# Designing an antibody Fv against a DUF1284 protein

The target is an archaeal DUF1284 domain-containing protein: MEKKLSKYEIELRPHHVLRYINYIKNPKANHFAEFRKIKGDFHSDKLVKHWINTLKSLFENPKLRFKYVQGIDSICKKCEHNKECHDKDHEYYKIVKKADKDAIKNILELEFGKVYTAKFLWELFRRKGWL

The starting Fv, with VH and VL each numbered sequentially: VH: DVQLQESGPSLVKPSQTLSLTCSVTGDSISSGYWSWIRKFPGNRLEYMGYVFFFGFTFYNPSLKSRISITRDTSKNQYYLDLNSVTTEDTATYYCANGGLAYWGQGTLVTVSA VL: DIVLTQSPATLSVTPGNSVSLSCRASQSVGTSLHWYQQKSHESPRLLIKAASTLMSGIPSRFSGSGSGTDFTLSINSVETEDFGMYFCQQRWDGSYTFGGGTKLEIK

A model of the two together, with the target as the first chain:
């Protein structure tokens, strides 16, 4: 059985990318506080570390490839709140789904399902003045 | 259908803070991003900035630390604060949704001694 | 900042004729260029998104074209309701600069 090589290594929801800009500007802030308010649970250190490491790898490797997705991305796969964020009846499902559509169309001006390089992302952040 | 309405003072003195409110109906400001734009006398438009649902903001560099855009999701309102105004800040101020497809009616703010 | 130069500043036209409005960017903005109409005493109205995408509810006599630095808004068979100001806007960089506008007026 031959394994088919992927053209991309990372899947990302748009709001996970935009949150990383806030992390760079203020690394000590609680970047997922809105989820903790719903559950009253402040603990997401594993998720925060995984999110940081995933996005940091894009900044360290210009040839790394990724695509934007609407559903479960590489960050969501390790999130304890994955079920709530992807449950149609949960309050955050509608918020996050709309936010990702708005972000890809109007903030990033890119497309879901299209493959981009990490270098492309760096250049986008720079020209938008986000970094 | 999304509707936006600006409110606030029509006259502000130089060196004071200009504060405006945008009230939104037909959509929740808990999602998406929400903008402020102004139009100067002489038909020059300037994009001022936006706020995104998790608190990400972007401000036009020309406004630097003078601008703050905040929100109150319980009231479905978002706000513009512009510090240390001068007569050059006299303009019609608009709020708009993130794609700039829906705009408020605009409010004229005059900065005068 | 990316500068957008709109020409002409004023365009006088008889209803029924077609016109083209120009927007030139000081550097490439890809297709991140948007067109707005503003009539007297009204708020701006988004006509064209991303150089060529006509917004829902905008008459088909409006169209947009171009990429890079040169962009055109075309109005086929101008109607009396079309008179007013037209602005282009780029969202390529973070300044989100608007052009100076073209006034479309009755000849």
């Amino acid at each position: 059985m031959e394994k088919k090589l992927s053209k991309y290594e990372i899947e990302l929801r748009p709001h996970h990318v935009l949150r990383y800009i806030n992390y760079i500007k203020n690394p000590k802030a609680n970047h997922f506080a809105e989820f903790r308010k719903i559950k009253g649970d402040f603990h997401s250190d594993k998720l925060v570390k995984h999110w940081i490491n995933t996005l940091k790898s894009l900044f360290e490797n210009p040839k790394l490839r990724f695509k934007y997705v609407q559903g479960i991305d590489s960050i969501c796969k390790k999130c304890e709140h994955n079920k709530e964020c992807h449950d149609k009846d949960h309050e955050y499902y509608k918020i996050v789904k709309k936010a990702d559509k708005d972000a890809i169309k109007n903030i990033l001006e890119l497309e879901f399902g299209k493959v981009y390089t990490a270098k492309f992302l760096w250049e986008l952040f720079r020209r938008k003045g986000w970094l | 259908d999304v509707q936006l309405q600006e409110s606030g003072p029509s006259l502000v003195k130089p060196s004071q803070t200009l504060s405006l409110t945008c009230s939104v109906t037909g959509d929740s400001i808990s999602s998406g991003y929400w903008s402020w734009i102004r139009k100067f006398p002489g038909n020059r438009l300037e994009y001022m900035g936006y706020v995104f649902f998790f608190g990400f903001t972007f401000y036009n560099p020309s406004l630097k630390s003078r601008i703050s855009i905040t929100r109150d999701t319980s009231k479905n309102q978002y706000y513009l604060d512009l510090n240390s105004v001068t007569t050059e800040d006299t303009a019609t101020y608009y709020c708009a949704n993130g794609g700039l497809a829906y705009w408020g009616q605009g409010t004229l703010v005059t900065v005068s001694a | 900042d990316i500068v957008l130069t709109q020409s002409p500043a004023t365009l006088s036209v008889t209803p029924g004729n077609s016109v083209s409005l120009s927007c030139r960017a000081s550097q490439s903005v890809g297709t991140s260029l948007h067109w707005y109409q503003q009539k007297s005493h009204e708020s701006p109205r988004l006509l064209i998104k991303a150089a060529s995408t006509l917004m829902s509810g905008i008459p088909s006599r409006f169209s947009g074209s171009g990429s890079g630095t040169d962009f055109t808004l075309s109005i086929n068979s101008v109607e009396t309701e079309d008179f007013g100001m037209y602005f282009c806007q780029q969202r390529w960089d973070g300044s989100y600069t608007f052009g100076g506008g073209t006034k479309l007026e009755i000849k």

Every structure and outcome here comes from prediction, with no affinity measured.

## The VL contacts and the edge of CDR-H1

Problem: After VL K49W and VL W92Q, how well does this binder bind?

Solution: Probably less well than the starting baseline. Framework VL Lys49 hydrogen-bonds to target Asn106, whereas tryptophan only rests against target Asn106 and Glu109. In CDR-L3, VL Gln92 keeps the contacts with target Arg127 and adds a hydrogen bond. VH Ser31 also gains one to target Lys98. This mutant cannot tell us which replacement costs more.

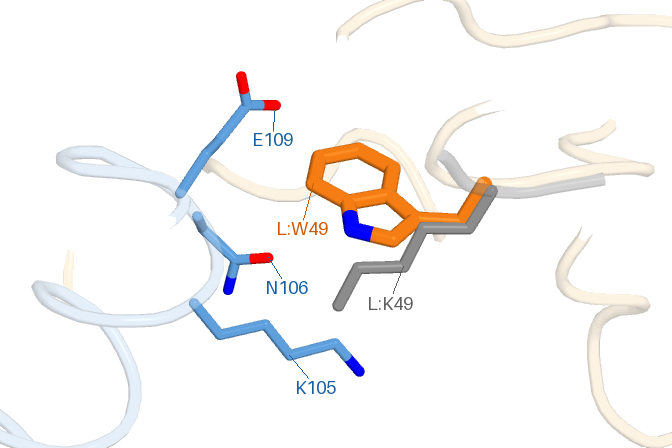
VL K49W beside target Lys105, Asn106 and Glu109, with the old side chain gray, the new one orange and target residues blue. Each close-up shows one of several predicted models, with close polar atoms joined by dashes; the description keeps to bonds found in a majority of the models.

Problem: Can the mutant with VH S31A and VL W92S out-bind the baseline?

Solution: No, it is predicted to fall far short. In CDR-H1, VH Ala31 keeps serine's contact with target Lys98 but loses Ile95. VL Ser92 hydrogen-bonds to target Arg127 without covering it as tryptophan does. Both replacements give up contact surface, which may outweigh a new contact between VH Tyr50 and target Ile107.

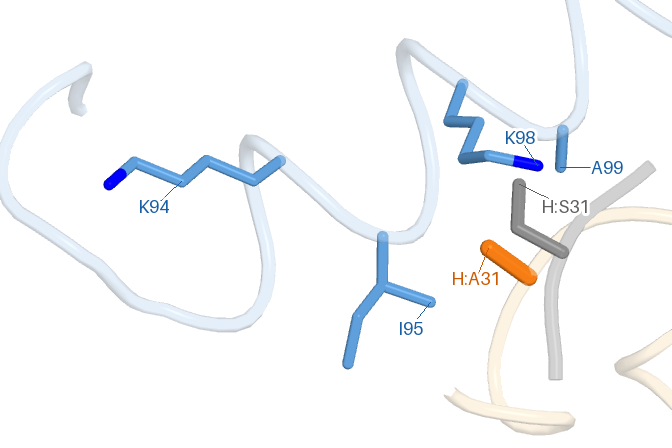
VH S31A with target Ile95, Lys98 and Ala99.

Problem: Does VL Y96R improve binding, or is it a liability?

Solution: It is a predicted liability. VL Tyr96, in CDR-L3, grazes target Asn106 and Lys128, while arginine grazes only Asn106. Such faint contacts explain little, though a positive charge near the target's lysine may be unwelcome.

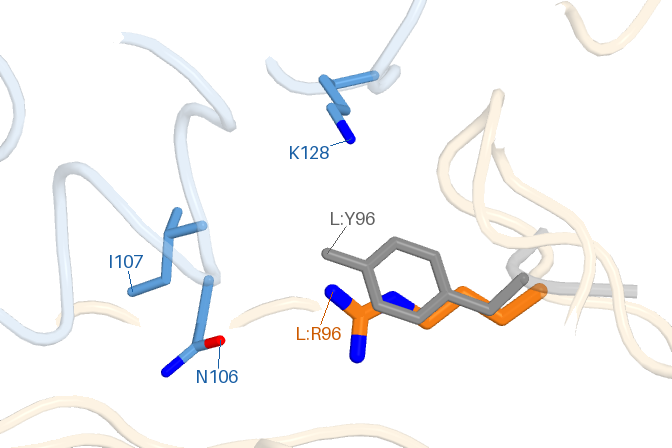
VL Y96R near target Asn106, Ile107 and Lys128.

Problem: How well does the binder do after VL D93N?

Solution: Probably less well than before. Both side chains at this CDR-L3 position only brush target Arg127 and Lys128, but asparagine lacks the negative charge that plausibly complements them. Elsewhere, the VH Gly32 backbone gains a hydrogen bond to target Asp102, and VL Lys49 loses its bond to target Asn106.

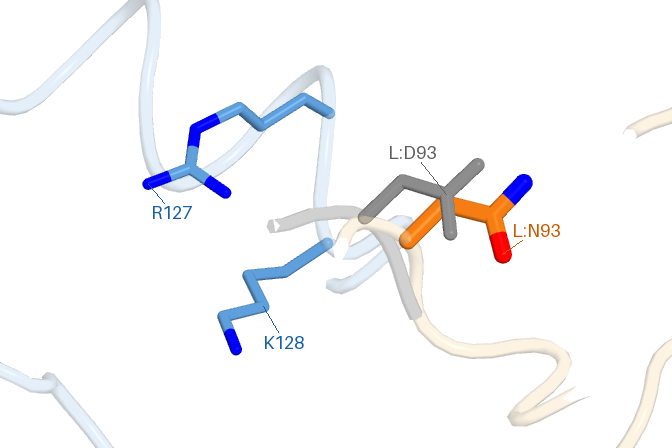
VL D93N beside target Arg127 and Lys128.

## The VH loops and VL position 92

Problem: Can the mutant with VH F52L and VH A101D out-bind the baseline?

Solution: Yes, the prediction says it can, and it becomes the baseline. In CDR-H2, VH Phe52 lies against target Leu18, Ala99, Ala103 and Ile107, while the smaller leucine only skims Ile21 and Ile107. VH position 101, in CDR-H3, has no lasting target contact either way. These contacts do not explain the gain, and neither replacement can claim it alone.

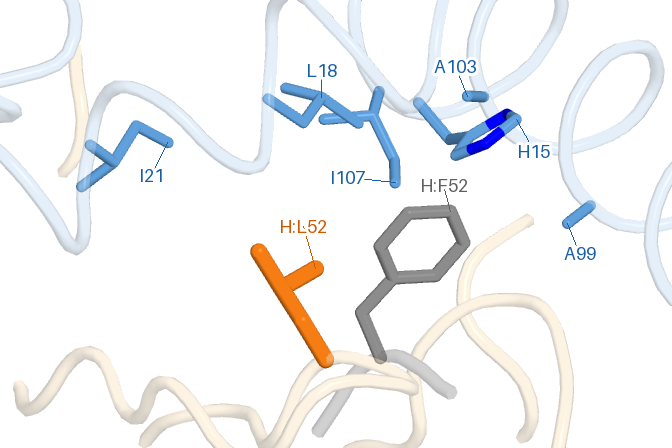
VH F52L among target Leu18, Ile21, Ala99, Ala103 and Ile107.

Problem: Is VH I29L a help or a liability?

Solution: Neither; it is predicted to be about neutral, so the baseline stays. Neither hydrophobic side chain at this CDR-H1 position keeps contact with the target. Nearby, VH Ser31 gains a hydrogen bond to target Asp102 while VH Asp27 nears that same negative charge, effects that may cancel.

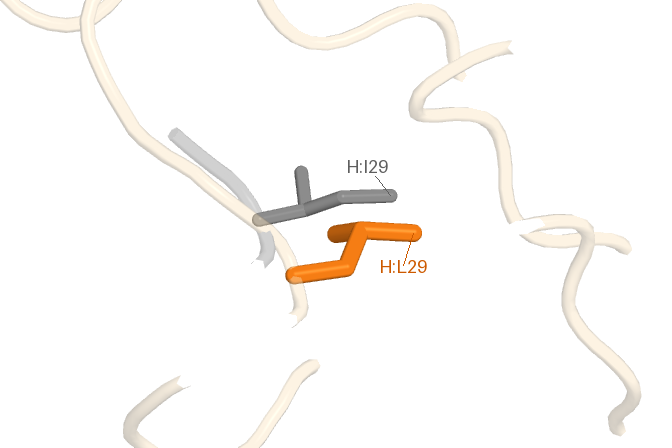
VH I29L, with no target residue close enough to be drawn.

Problem: After VH G32K and VL W92Q, how well does this binder bind?

Solution: Probably better than before, and both replacements enter the baseline. In CDR-H1, VH Gly32 hardly reaches target Asp102, whereas lysine lies against it. The opposite charges may help, although no salt bridge is modelled. VL Gln92 again adds a hydrogen bond to target Arg127. This mutant alone cannot divide the credit.

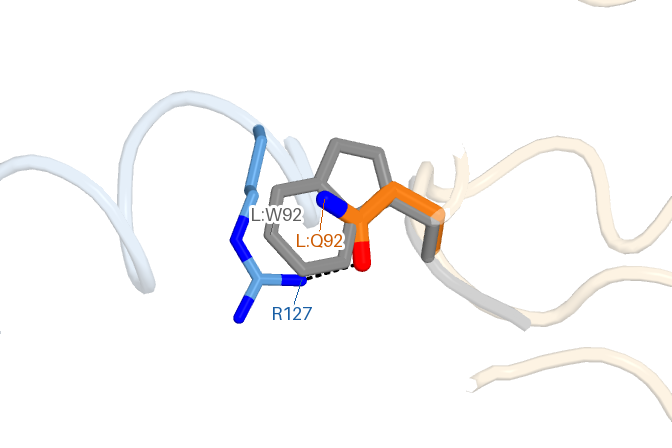
VL W92Q beside target Arg127.

Problem: Can the VH F54D mutant out-bind the baseline?

Solution: No, it is expected to fall far short. The CDR-H2 ring of VH Phe54 covers target Leu18 and Arg19. Aspartate forms a salt bridge with Arg19 but abandons Leu18, and VH Phe58 loses contact with target Gly129. Apparently the charge pair cannot repay the lost hydrophobic packing.

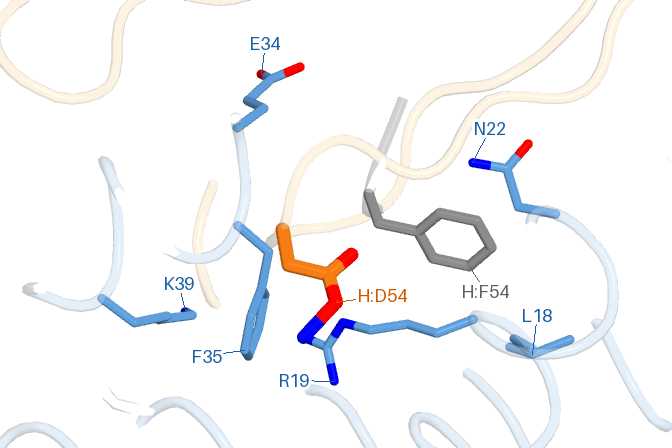
VH F54D with target Leu18, Arg19 and Asn22.

Problem: Does the reversion VL Q92W improve binding, or is it a liability?

Solution: It improves predicted binding and is carried forward. Tryptophan gives up glutamine's extra hydrogen bond but keeps the backbone bond and the packing against target Arg127, and VH Phe56 gains contact with target Trp130. A broad ring seems the better partner for this arginine. The baseline now differs from the F52L/A101D mutant only by VH G32K, so that lysine accounts for the earlier gain.

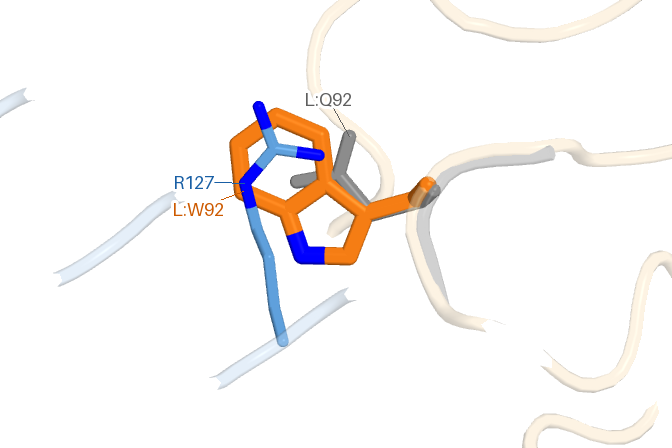
VL Q92W against target Arg127.

## Around CDR-H3 and CDR-L1

Problem: How well does the binder do after VH G99H and VL D93Y?

Solution: Probably far less well. In CDR-H3, VH Gly99 scarcely meets target Asn106, while histidine presses against it and hydrogen-bonds to it and to target Asp102. VL Tyr93 settles against target Arg127 but carries no negative charge. Meanwhile, hydrogen bonds vanish from the VH Tyr33 backbone to target Asp102 and from VL His34 to target Glu109. The added bulk may displace established contacts.

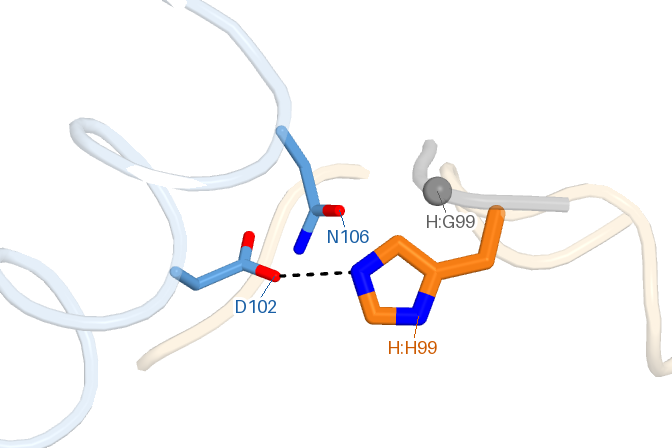
VH G99H beside target Asp102 and Asn106.

Problem: Can the mutant with VH F53W and VL H34K out-bind the baseline?

Solution: No, it falls short in the prediction. VH Phe53, in CDR-H2, nestles against target His15, Leu18, Ala99 and Ala103; tryptophan keeps only His15 and Ala99. In CDR-L1, VL Lys34 turns histidine's hydrogen bond with target Glu109 into a salt bridge. More salt bridges appear, from VH Asp101 to target Lys105 and from VL Arg91 to target Glu109, but VL Ser32 and VL Lys49 lose their hydrogen bonds. Poorer ring fit, the rearranged polar contacts or both could be responsible.

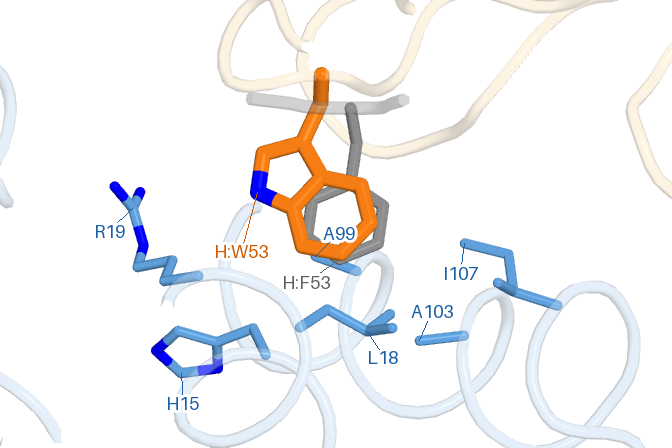
VH F53W among target His15, Leu18, Ala99 and Ala103.

Problem: Do VH S31P and VL D93H together improve binding, or are they a liability?

Solution: They are a large predicted liability. VH Pro31 keeps serine's contact with target Lys98 and adds Ala99, but VH Asp27 loses its salt bridge to target Lys98, perhaps because proline constrains the loop. VL His93 lacks aspartate's charge and no longer brushes target Lys128. VL Lys49 also loses its hydrogen bonds to target Asn106 and the Lys105 backbone.

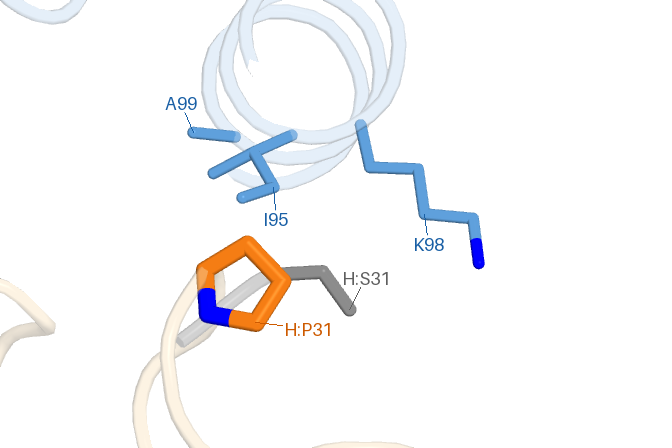
VH S31P with target Ile95, Lys98 and Ala99.

Problem: After VH S28F and VH G99D, how well does this binder bind?

Solution: Probably far less well than before. In the baseline, VH Ser28 of CDR-H1 grazes target Ile95, and VH Gly99 grazes target Asn106. The mutant cannot be placed reliably on the target, so its contacts are unknown. Both VH G99 replacements would fit a shortage of room there, but neither is tested alone.

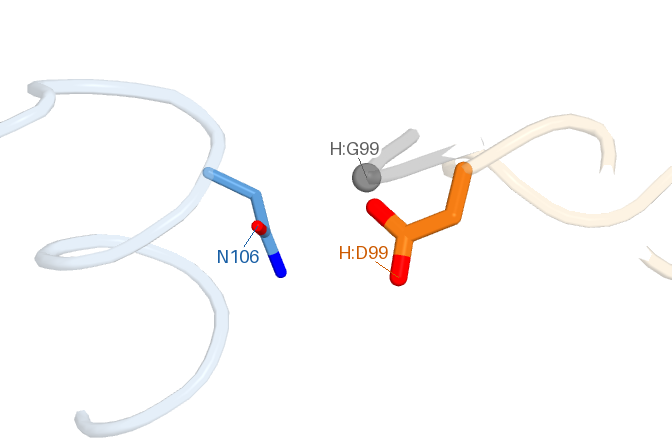
VH G99D near target Asn106.

Problem: Can the VL H34Y mutant out-bind the baseline?

Solution: No, it is predicted to fall short. Tyrosine hydrogen-bonds to target Glu109 just as histidine does, but VL Lys49 loses its bond to the target's Lys105 backbone. A longer side chain may reach the glutamate only by unsettling its neighbours, as VL Lys34 may also do.

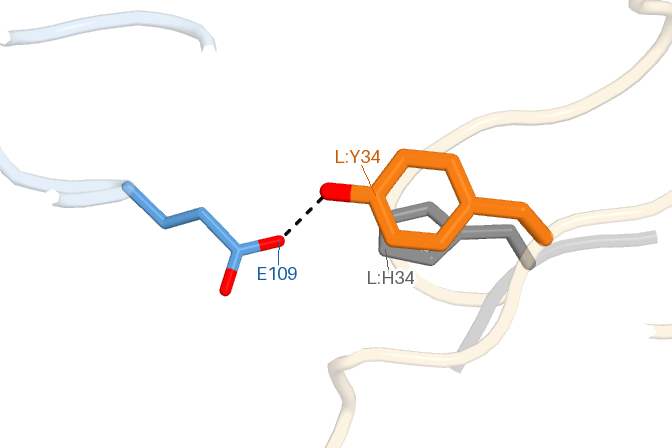
VL H34Y beside target Glu109.

## The CDR-H2 rings and their VL counterparts

Problem: Does VH F58A improve binding, or is it a liability?

Solution: It is a predicted liability. VH Phe58, in CDR-H2, rests on target Gly129, and alanine makes no lasting contact. Glycine leaves its backbone exposed, which probably suits a flat ring. VH Phe56 gains contact with target Asn22, but VL Lys49 again loses its bond to the target's Lys105 backbone.

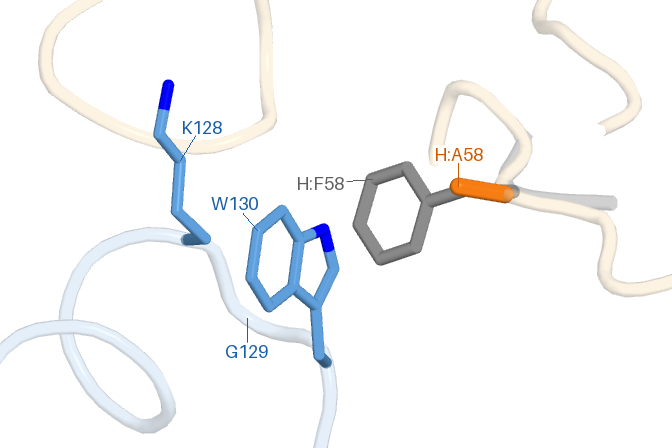
VH F58A near target Lys128, Gly129 and Trp130.

Problem: How well does the binder do after VH F54N and VL K49L?

Solution: Probably far less well. In the baseline, VH Phe54 covers target Leu18, Arg19 and Asn22, while VL Lys49 hydrogen-bonds to target Asn106 and the Lys105 backbone, despite the like charge nearby. Asparagine has no ring, and leucine's side chain cannot hydrogen-bond. No trustworthy complex emerges, so these are only plausible causes.

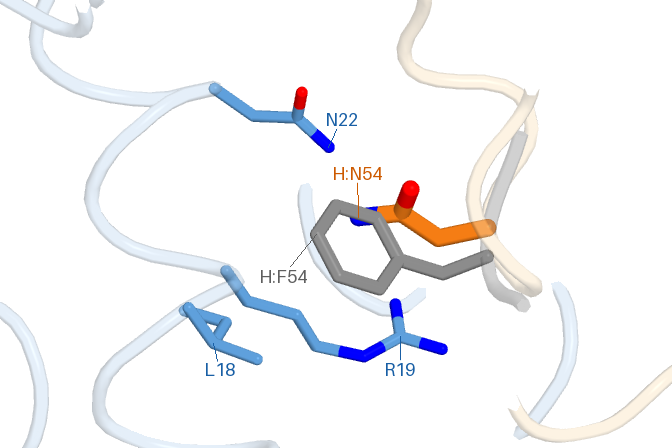
VH F54N near target Leu18, Arg19 and Asn22, with the mutant laid onto the earlier design's pose.

Problem: Can the mutant with VH S28K and VL R91Y out-bind the baseline?

Solution: No, it is expected to fall far short. VH Lys28 trades serine's faint contact with target Ile95 for a salt bridge with target Glu91. In CDR-L3, VL Tyr91 keeps arginine's backbone bond to target Lys128 and leans on target Glu109. VL Ser32 and VL His34 both lose their hydrogen bonds to that glutamate, suggesting that the ring intrudes, though its effect is not isolated.

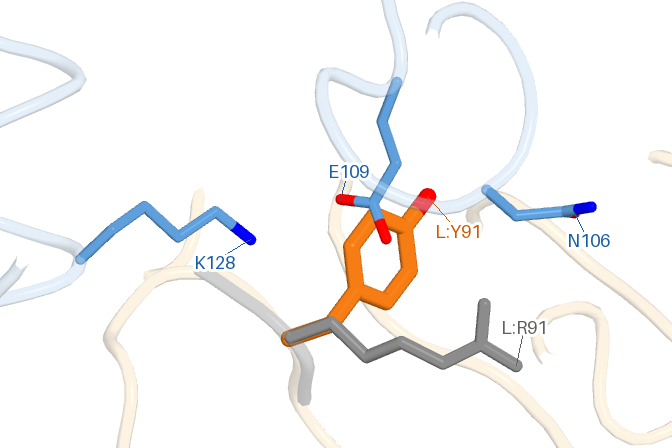
VL R91Y with target Asn106, Glu109 and Lys128.

## The interface as a whole

The best design carries VH G32K, F52L and A101D, with VL back at its starting sequence: VH: DVQLQESGPSLVKPSQTLSLTCSVTGDSISSKYWSWIRKFPGNRLEYMGYVLFFGFTFYNPSLKSRISITRDTSKNQYYLDLNSVTTEDTATYYCANGGLDYWGQGTLVTVSA VL: DIVLTQSPATLSVTPGNSVSLSCRASQSVGTSLHWYQQKSHESPRLLIKAASTLMSGIPSRFSGSGSGTDFTLSINSVETEDFGMYFCQQRWDGSYTFGGGTKLEIK

It is predicted to bind far better than the start, with a confidently modelled interface.

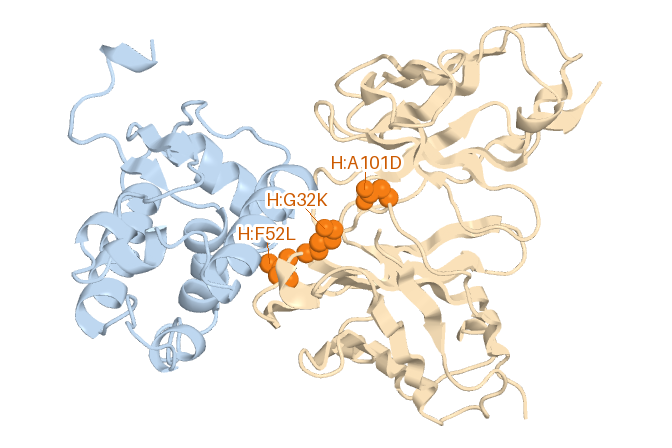
The final complex, with the target pale blue, the binder pale orange and side chains that differ from the start as orange spheres.

The predictions favor an aromatic CDR-H2. VH Phe53 and Phe54 cover the helical patch around target Leu18, VH Phe56 meets target Ile21, Lys25 and Trp130, and VH Phe58 lies on target Gly129. Leucine at VH 52 and aspartate at VH 101 are supported only as a pair.

In CDR-H1, they favor complementary charges: VH Asp27 for target Lys98 and VH Lys32 for target Asp102, with VH Tyr33 against target Asn106 and Ile107.

In VL, they favor hydrogen-bonding side chains: Ser32 and His34 for target Glu109, and Lys49 for target Asn106. The backbone of VL Arg91, Trp92 and Gly94 holds the target's Arg127 and Lys128, best with tryptophan at VL 92 and aspartate at VL 93.

They disfavor stripping the ring from VH 54 or 58, lengthening VL His34, putting arginine at VL 96 and, less certainly, filling the space at VH Gly99. A new salt bridge or hydrogen bond is rarely favored here when it costs existing packing or disturbs the contacts around target Asn106 and Glu109.